The target is a chorismate mutase domain-containing protein from Micrococcales. Its site is a largely helical surface with an adjoining loop, where charged side chains surround a nonpolar patch. The binder is an antibody Fv.

Target sequence: MTHPSPVGSEPLADIRTAIDRIDEDIIGLIGVREGWVEAAGKAKALSTEVVVETVDAPARVRQVIEVARARAAAAGASEDVVEATYRAMIGAFIELERGVHRTATEQS

Starting binder: VH: QVQLQQSGPELVRPGVSVKISCKGSGYTFADYYMHWVKQSHAESLEWIGVIDPDYRAINYNQKFKDKATMTVDISSSTAYLELARLTSEDSAIYYCARFNFVYFALDYWGQGTLVTVSS VL: DIVMTQTPKFLLVSAGDKVTITCKASQSIKNYLTWYQQKPGQSPKLLIYYAKSRFTGVPDRFTGSGYGTDFTFTISTVQAEDLAVYFCQQSSSDLLTFGGGTKVEIK

In silico complex, binder last:
């Protein structure tokens, strides 16, 4: 996925078109991510391993956000913008995964 | 419309156990963690622990691991806190509170259950 | 344990005054700082999450700021209904801890 960077003289219509093209790729990747989150929910429902005794998802979310901020910095993106976006996305996907897990558990 | 409704006040003798209930309504109970918090006199809040209703996974504050037992019943959308071998130091208001990953915070709290241990 | 030191313990103010409450963490908690309001006879209610973000329905006179170890909560123009105890709380670790609370009374 290759997108040109602005040079600073573009008309607003061209800028909006460039952003719209980027949004297509972002939404496509969200769709791919959703497929894997559904698979995780199903896989957790089918596990025959010993039930995990401790709650660890908050620690994993904190770690994911820290990694996302570091990746933003390396990519020249605003860390605050990436963090805010990831927290909303992760929150929505946690609800989806738990719903998938619950449905698959009830059917097993 | 999210509501956490707790069981009523308990007046008990030392050495007895009590079990407090917390019924969630207006949301999908299994989607959210439930926390328990102790409020001793005035302005002292202490975290007791968290239970995941979906996996039944639990973290206790070490201070409360031999005092408190958290359970859930998903079919009735109810969380429970059992307090064992009560002493006067256990007299407090006990709250359930829902954890929301979007806010990373306890977004709704029950009304509290007063436990009074008479000497 | 992460210790949350909240000051002052008590404020007596007039309606219309600015209220400022400070919360200091014993180690960095980044932005994992929450503010709660507890009115007399009620349970705590969420006001501010991620140090700065207002919860749904919270009036804009309530603001939060800070990052790392030093956090501030402000009521820009206090009203009679703001009589409460205010608590900070950290969720940077799996062991949640609260500040000691600040009781705000209105003359």
């Amino acid at each position: 996925m290759t997108h040109p960077s602005p040079v600073g003289s573009e008309p607003l219509a061209d800028i909006r078109t460039a952003i719209d093209r980027i949004d297509e790729d972002i939404i496509g990747l969200i769709g791919v991510r959703e497929g894997w989150v559904e698979a995780a929910g199903k896989a957790k429902a089918l596990s025959t391993e010993v039930v995990v005794e401790t709650v660890d998802a908050p620690a994993r979310v904190r770690q994911v956000i820290e990694v996302a901020r570091a990746r933003a910095a390396a990519a020249g993106a605003s860390e605050d913008v990436v963090e805010a976006t990831y927290r909303a996305m992760i929150g929505a996907f946690i609800e989806l995964e738990r719903g998938v897990h619950r449905t698959a558990t009830e059917q097993s | 419309q999210v509501q956490l409704q707790q069981s009523g006040p308990e007046l008990v003798r030392p050495g007895v156990s009590v079990k407090i209930s917390c019924k969630g309504s207006g949301y999908t109970f299994a989607d959210y963690y439930m926390h328990w918090v102790k409020q001793s006199h005035a302005e002292s809040l202490e975290w007791i622990g968290v239970i995941d209703p979906d996996y039944r996974a639990i973290n206790y504050n070490q201070k409360f691991k031999d005092k408190a037992t958290m359970t859930v019943d998903i079919s009735s959308s109810t969380a429970y806190l059992e307090l064992a071998r009560l002493t006067s130091e256990d007299s407090a208001i006990y709250y359930c509170a829902r954890f929301n990953f979007v806010y990373f915070a306890l977004d709704y709290w029950g009304q509290g259950t007063l436990v009074t241990v008479s000497s | 344990d992460i210790v949350m030191t909240q000051t002052p313990k008590f404020l007596l103010v007039s309606a219309g005054d600015k209220v400022t409450i400070t919360c200091k963490a014993s180690q960095s908690i980044k932005n994992y700082l929450t503010w709660y309001q507890q009115k007399p006879g009620q349970s705590p209610k969420l006001l501010i999450y991620y140090a700065k973000s207002r919860f749904t329905g919270v009036p804009d006179r309530f603001t939060g700021s800070g990052y790392g170890t030093d956090f501030t909560f402000t009521i820009s123009t206090v009203q009679a209904e703001d009589l409460a105890v205010y608590f900070c709380q950290q969720s940077s670790s799996d062991l949640l801890t609260f500040g000691g609370g600040t009781k705000v009374e209105i003359k």

Binder residues carry H: or L: for the heavy or light chain, each numbered sequentially; unprefixed residues belong to the target. All structures and outcomes here are model predictions, untested by experiment.

The first candidate combines H:I58Y and L:S91G, at residues whose backbones hydrogen-bond to Glu53 and Arg62 respectively. The binder's predicted hold is about unchanged. Both bonds survive, plausibly because neither needs a side chain, and the starting design remains the parent sequence.

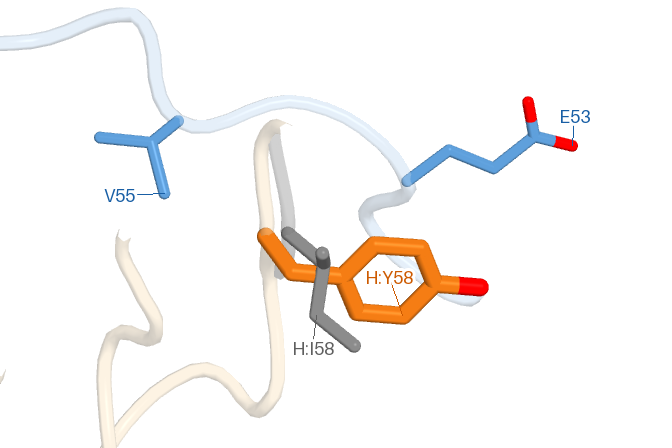
H:I58Y near Glu53 and Val55, with the old side chain gray, the new one orange and target residues blue. Each close-up shows one of several predicted models, with close polar atoms joined by dashes; the text goes by what most predictions agree on, which may be fewer bonds.

Next come H:Y55F, H:F104M and L:D94E. H:Tyr55 lies against Lys44 and His101, H:Phe104 covers Pro58, Val61 and Arg62, and L:Asp94 forms a salt bridge with Arg62. Relative to the parent sequence, the predicted interaction is far weaker. No reliable bound structure emerges, so the cause stays unresolved.

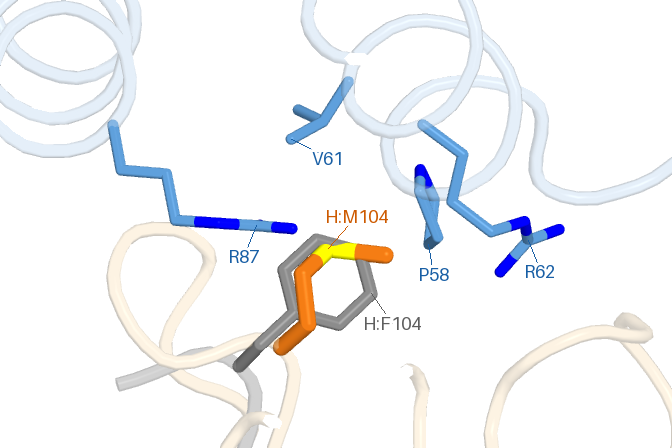
H:F104M near Pro58, Val61, Arg62 and Arg87.

H:D31S, L:Y50L and L:S92D alter an Arg102 salt-bridge partner, a ring that hydrogen-bonds to Arg87, and a backbone partner of Arg62, respectively. The modelled interaction is essentially unaffected. That salt bridge and the Arg87 bond disappear, while L:Lys52 pairs with Asp80, perhaps compensating.

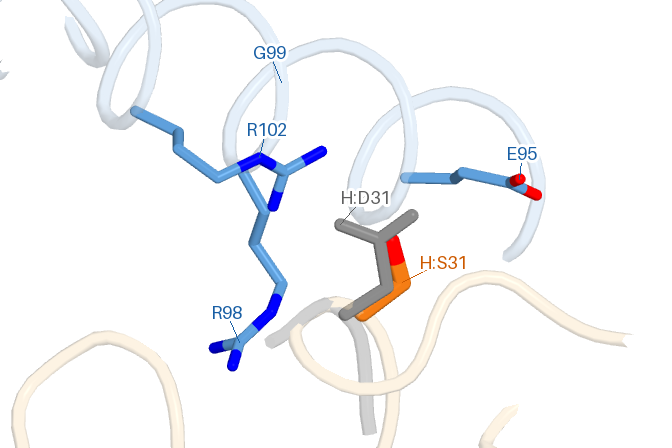
H:D31S near Glu95, Arg98 and Arg102.

H:D54E lengthens a CDR-H2 acid that hydrogen-bonds to His101. The predicted hold tightens, and this becomes the parent sequence. Glutamate keeps that bond, rests against Arg98 and engages Arg102 through both a salt bridge and its backbone. The extra methylene probably lets the carboxylate reach further into this basic cluster.

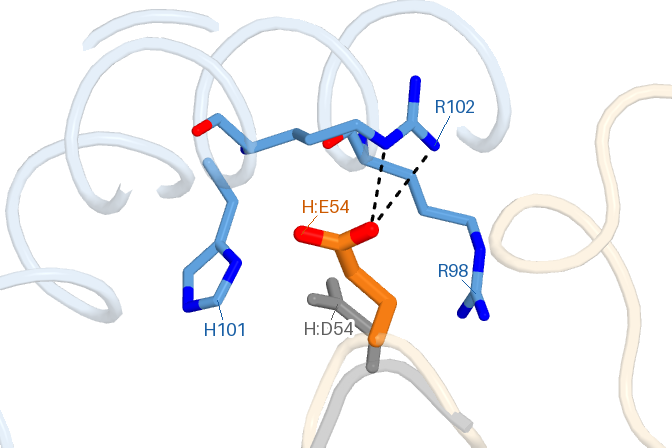
H:D54E near Arg98, His101 and Arg102.

H:V50S changes a valine touching Val55, while H:E54D shortens the acid at Arg102 again. The predicted interaction is weaker. Serine makes no lasting contact, and aspartate keeps a salt bridge but loses glutamate's broader fit. Both changes may contribute.

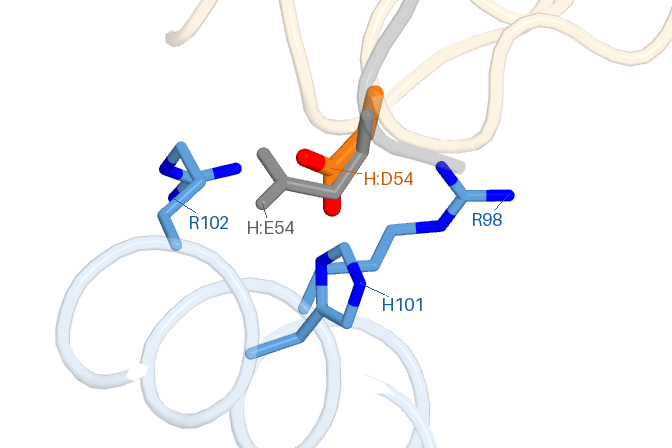
H:E54D near Arg98, His101 and Arg102.

The next candidate carries H:Y33L, H:A57G and L:Y32W. H:Tyr33 touches Val55 and Pro58, H:Ala57 touches Thr54 and Val55, and L:Tyr32 lies against Arg62 and bonds to Arg87. The modelled interaction benefits, and all three edits are kept. Leucine preserves its contacts and glycine only grazes the loop, while tryptophan spans Arg62 and Ile65 and hydrogen-bonds to Glu66. The broad indole is a plausible contributor, though not isolated here.

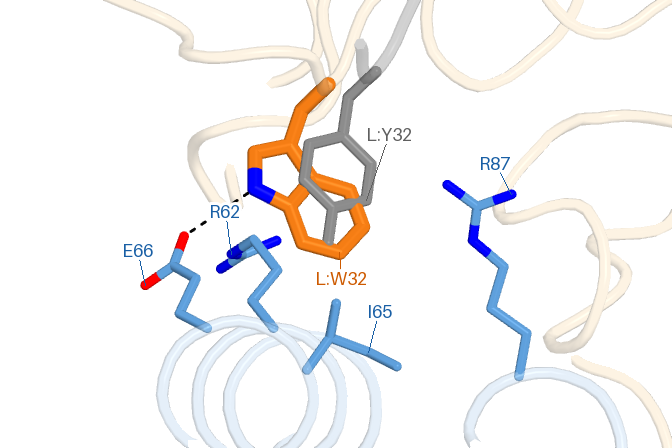
L:Y32W near Arg62, Ile65, Glu66 and Arg87.

L:D94H replaces the CDR-L3 acid paired with Arg62. The predicted hold loosens sharply. Histidine hardly reaches the arginine, and heavy-chain contacts with Glu53, Val55 and Glu97 also lapse. The salt bridge probably helps seat the whole Fv.

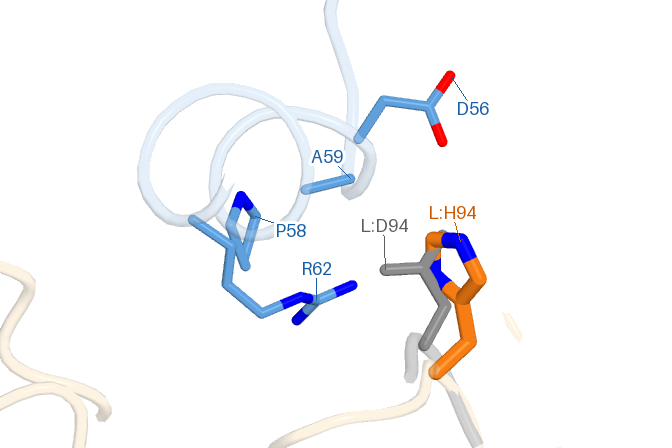
L:D94H near Asp56, Pro58 and Arg62.

H:V50M and L:Y50K change the valine against Val55 and the tyrosine against Arg87. Together they make the predicted interaction far weaker, with no dependable docking arrangement. Lysine could repel Arg87, or methionine could crowd the loop.

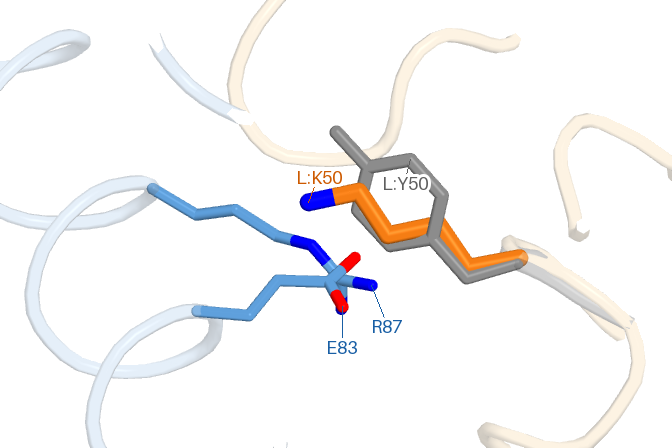
L:Y50K near Glu83 and Arg87, overlaid on the parent sequence's pose.

H:D31N neutralizes an acid that pairs with Arg102 but sits close to Glu95, and L:Y50A removes the ring against Arg87. The modelled interaction benefits, giving a new parent sequence. Asparagine hydrogen-bonds to Arg102 without repelling Glu95. Alanine makes little contact, but the backbones of H:Val102 and H:Tyr103 now bond to Arg87, suggesting that the vacated space lets it meet CDR-H3.

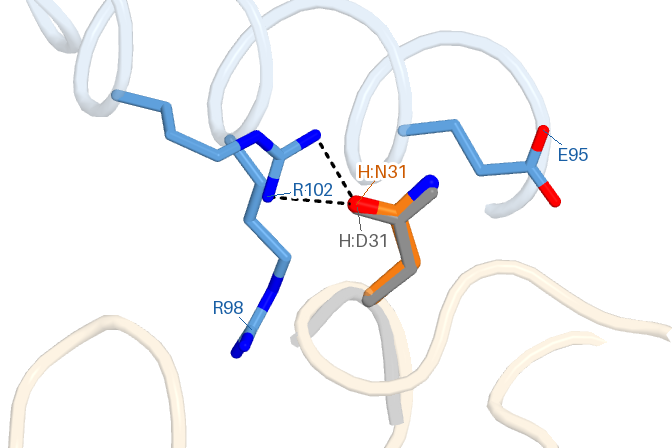
H:D31N near Glu95, Arg98 and Arg102.

H:D52M replaces the salt-bridge partner of Arg98, and H:G57S adds a side chain where glycine skims the target loop. The predicted hold loosens greatly. Serine gains a bond to Thr54, but methionine merely lies against Arg98, which also loses contact with H:Ala30 and H:Glu54. The missing charge is the likelier cause.

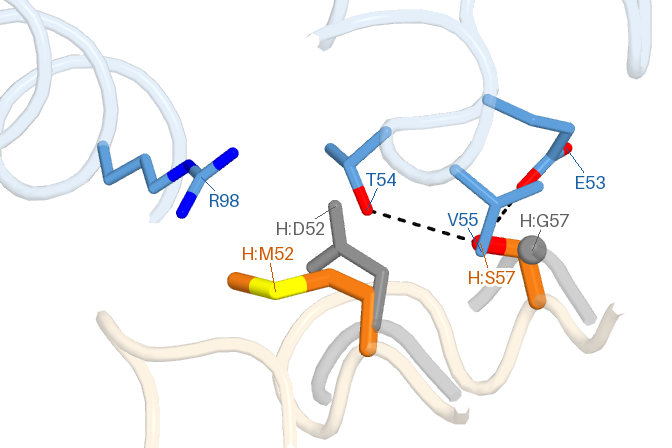
H:G57S and H:D52M near Thr54, Val55 and Arg98.

L:N31H changes a CDR-L1 residue that hydrogen-bonds to Glu83. The predicted interaction is neither clearly stronger nor weaker, and the parent sequence stands. Histidine keeps the bond, so either donor seems adequate.

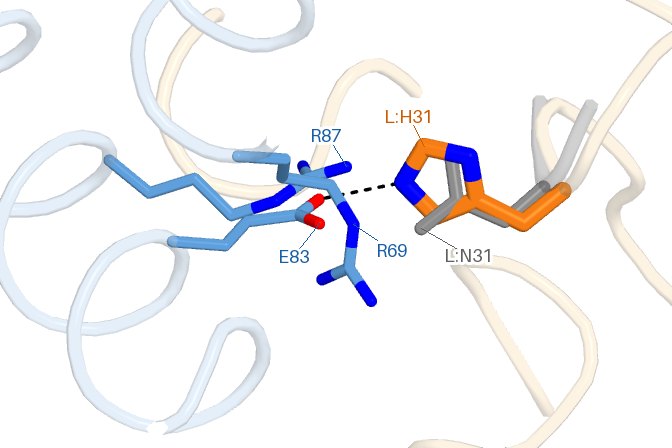
L:N31H near Arg69, Glu83 and Arg87.

H:E54W and H:Y55L replace the acid at Arg102 and the tyrosine that lies along Lys44, Arg98 and His101 and bonds to Glu97. The modelled interaction suffers. Tryptophan takes over much of that surface but leaves Arg102, and leucine scarcely engages. Bulk apparently cannot replace these polar links.

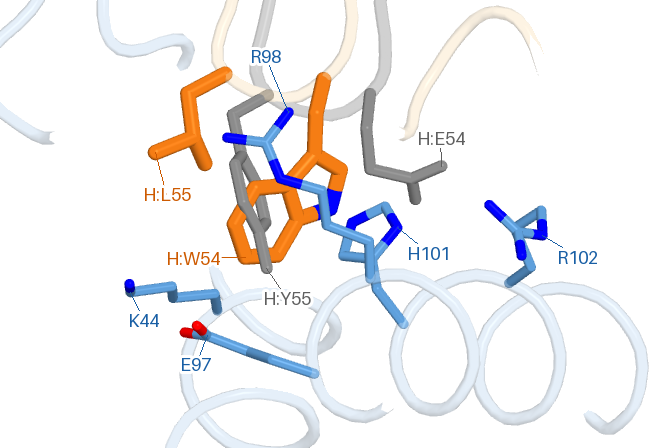
H:E54W and H:Y55L near Lys44, Glu97, His101 and Arg102.

L:A50F puts a ring where alanine only brushes Glu83 and Arg87. The predicted hold loosens. Phenylalanine touches both, but Arg87 loses its contacts with H:Val102 and H:Tyr103. This single edit supports the idea that the space is better left open.

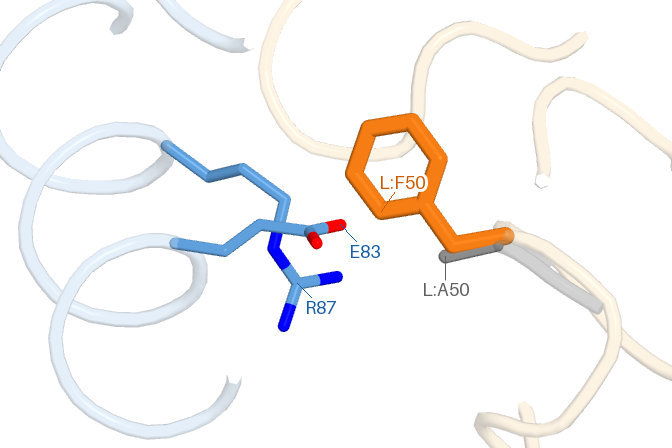
L:A50F near Glu83 and Arg87.

H:I58Y returns alone, at the residue whose backbone bonds to Glu53. The predicted interaction is about as strong as before, and the edit is not kept. That bond fades, as does the one from H:Tyr103 to Arg87, so neither appears essential.

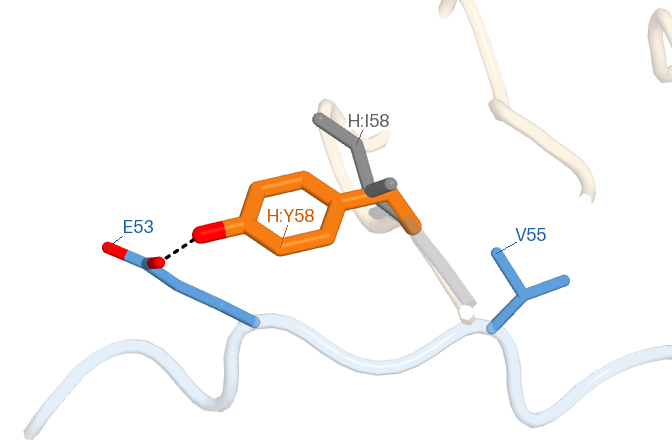
H:I58Y near Glu53 and Val55.

H:Y32L removes a hydroxyl bonded to Glu95, and L:A50L enlarges the alanine beside Arg87. The modelled interaction suffers. The Glu95 bond goes, and L:Leu50 touches Arg87 while the CDR-H3 backbone bonds vanish. Leucine was tolerated here earlier, probably because the tyrosine it replaced already excluded those bonds.

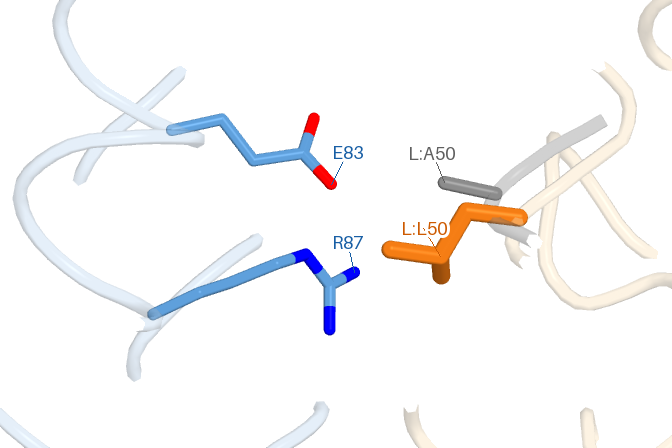
L:A50L near Glu83 and Arg87.

H:N31D and H:L33Y restore starting residues beside Glu95 and Val55 respectively, while L:W32F shrinks the ring spanning Arg62, Ile65 and Glu66. The predicted hold loosens. H:Tyr33 matches leucine's contacts, but aspartate again faces Glu95 and phenylalanine reaches only Arg62. Repulsion and lost coverage may both count.

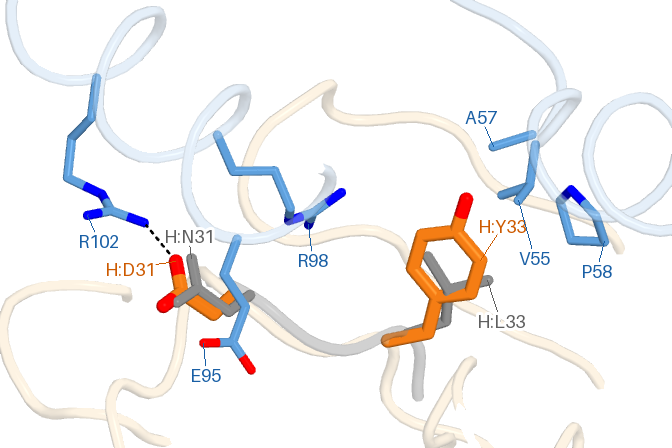
H:N31D and H:L33Y near Val55, Pro58, Glu95 and Arg102.

L:W32V alone swaps that indole, with its Glu66 hydrogen bond, for a small branched side chain. The predicted interaction is far weaker, and no trustworthy complex forms in the model. Valine is presumably too short to span this surface and has no side-chain donor.

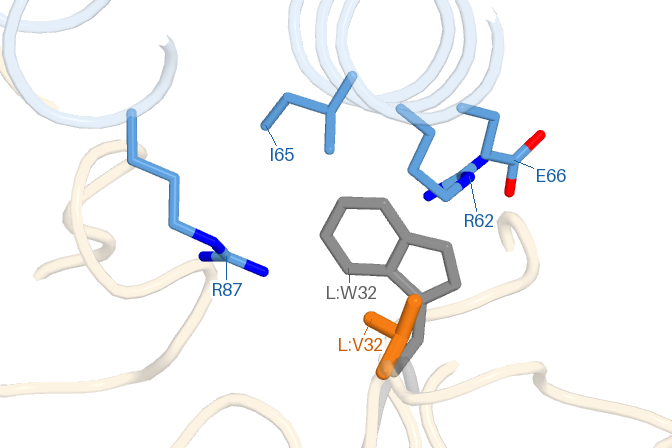
L:W32V near Arg62, Ile65 and Glu66, overlaid on the parent sequence's pose.

H:Y32E and H:D52N change the partners of Glu95 and Arg98 respectively. The modelled interaction suffers badly. Glutamate sets like charges together, while asparagine gives up the salt bridge, and H:Ala30 again loses its bond to Arg98. Either electrostatic change could explain the drop.

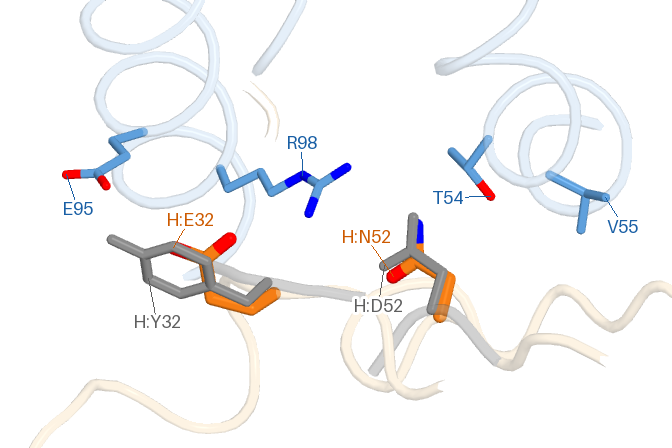
H:D52N and H:Y32E near Thr54, Glu95 and Arg98.

The best design carries H:D31N, H:Y33L, H:D54E, H:A57G, L:Y32W and L:Y50A. It is predicted to bind far better than the start, with a confidently modelled interface.

Final binder: VH: QVQLQQSGPELVRPGVSVKISCKGSGYTFANYLMHWVKQSHAESLEWIGVIDPEYRGINYNQKFKDKATMTVDISSSTAYLELARLTSEDSAIYYCARFNFVYFALDYWGQGTLVTVSS VL: DIVMTQTPKFLLVSAGDKVTITCKASQSIKNWLTWYQQKPGQSPKLLIYAAKSRFTGVPDRFTGSGYGTDFTFTISTVQAEDLAVYFCQQSSSDLLTFGGGTKVEIK

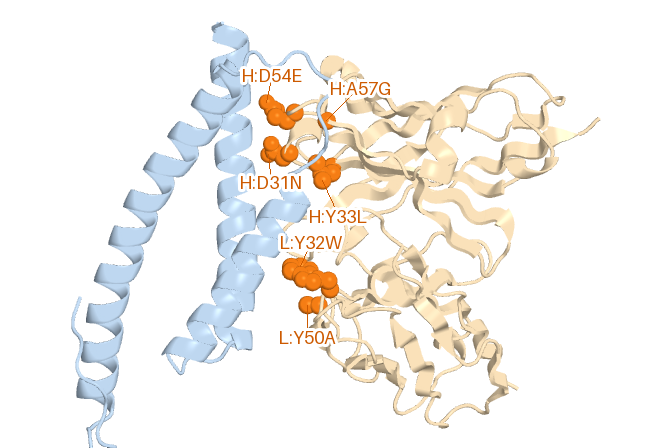
The final complex, with the target pale blue, the binder pale orange and side chains differing from the start as orange spheres.

The predictions favor acids matched to the target's arginines: L:Asp94 for Arg62, the longer H:Glu54 for Arg102, and H:Asp52 for Arg98, although that last position was only changed alongside others. Near Glu95 they favor neutral hydrogen-bonding residues, H:Asn31 and H:Tyr32. L:Trp32 supplies a broad ring and a donor across Arg62, Ile65 and Glu66, while a small residue at L:50 leaves Arg87 available to the CDR-H3 backbone.

The nonpolar patch around Val55, Pro58 and Val61 stays covered by H:Leu33, H:Val50, H:Phe101 and H:Phe104, with H:Tyr55 against His101, though their individual worth is untested. H:58 and L:31 tolerate the substitutions tried. The models argue against removing the acids at H:52, H:54 and L:94, adding negative charge beside Glu95, shrinking L:Trp32, or putting bulk or positive charge at L:50.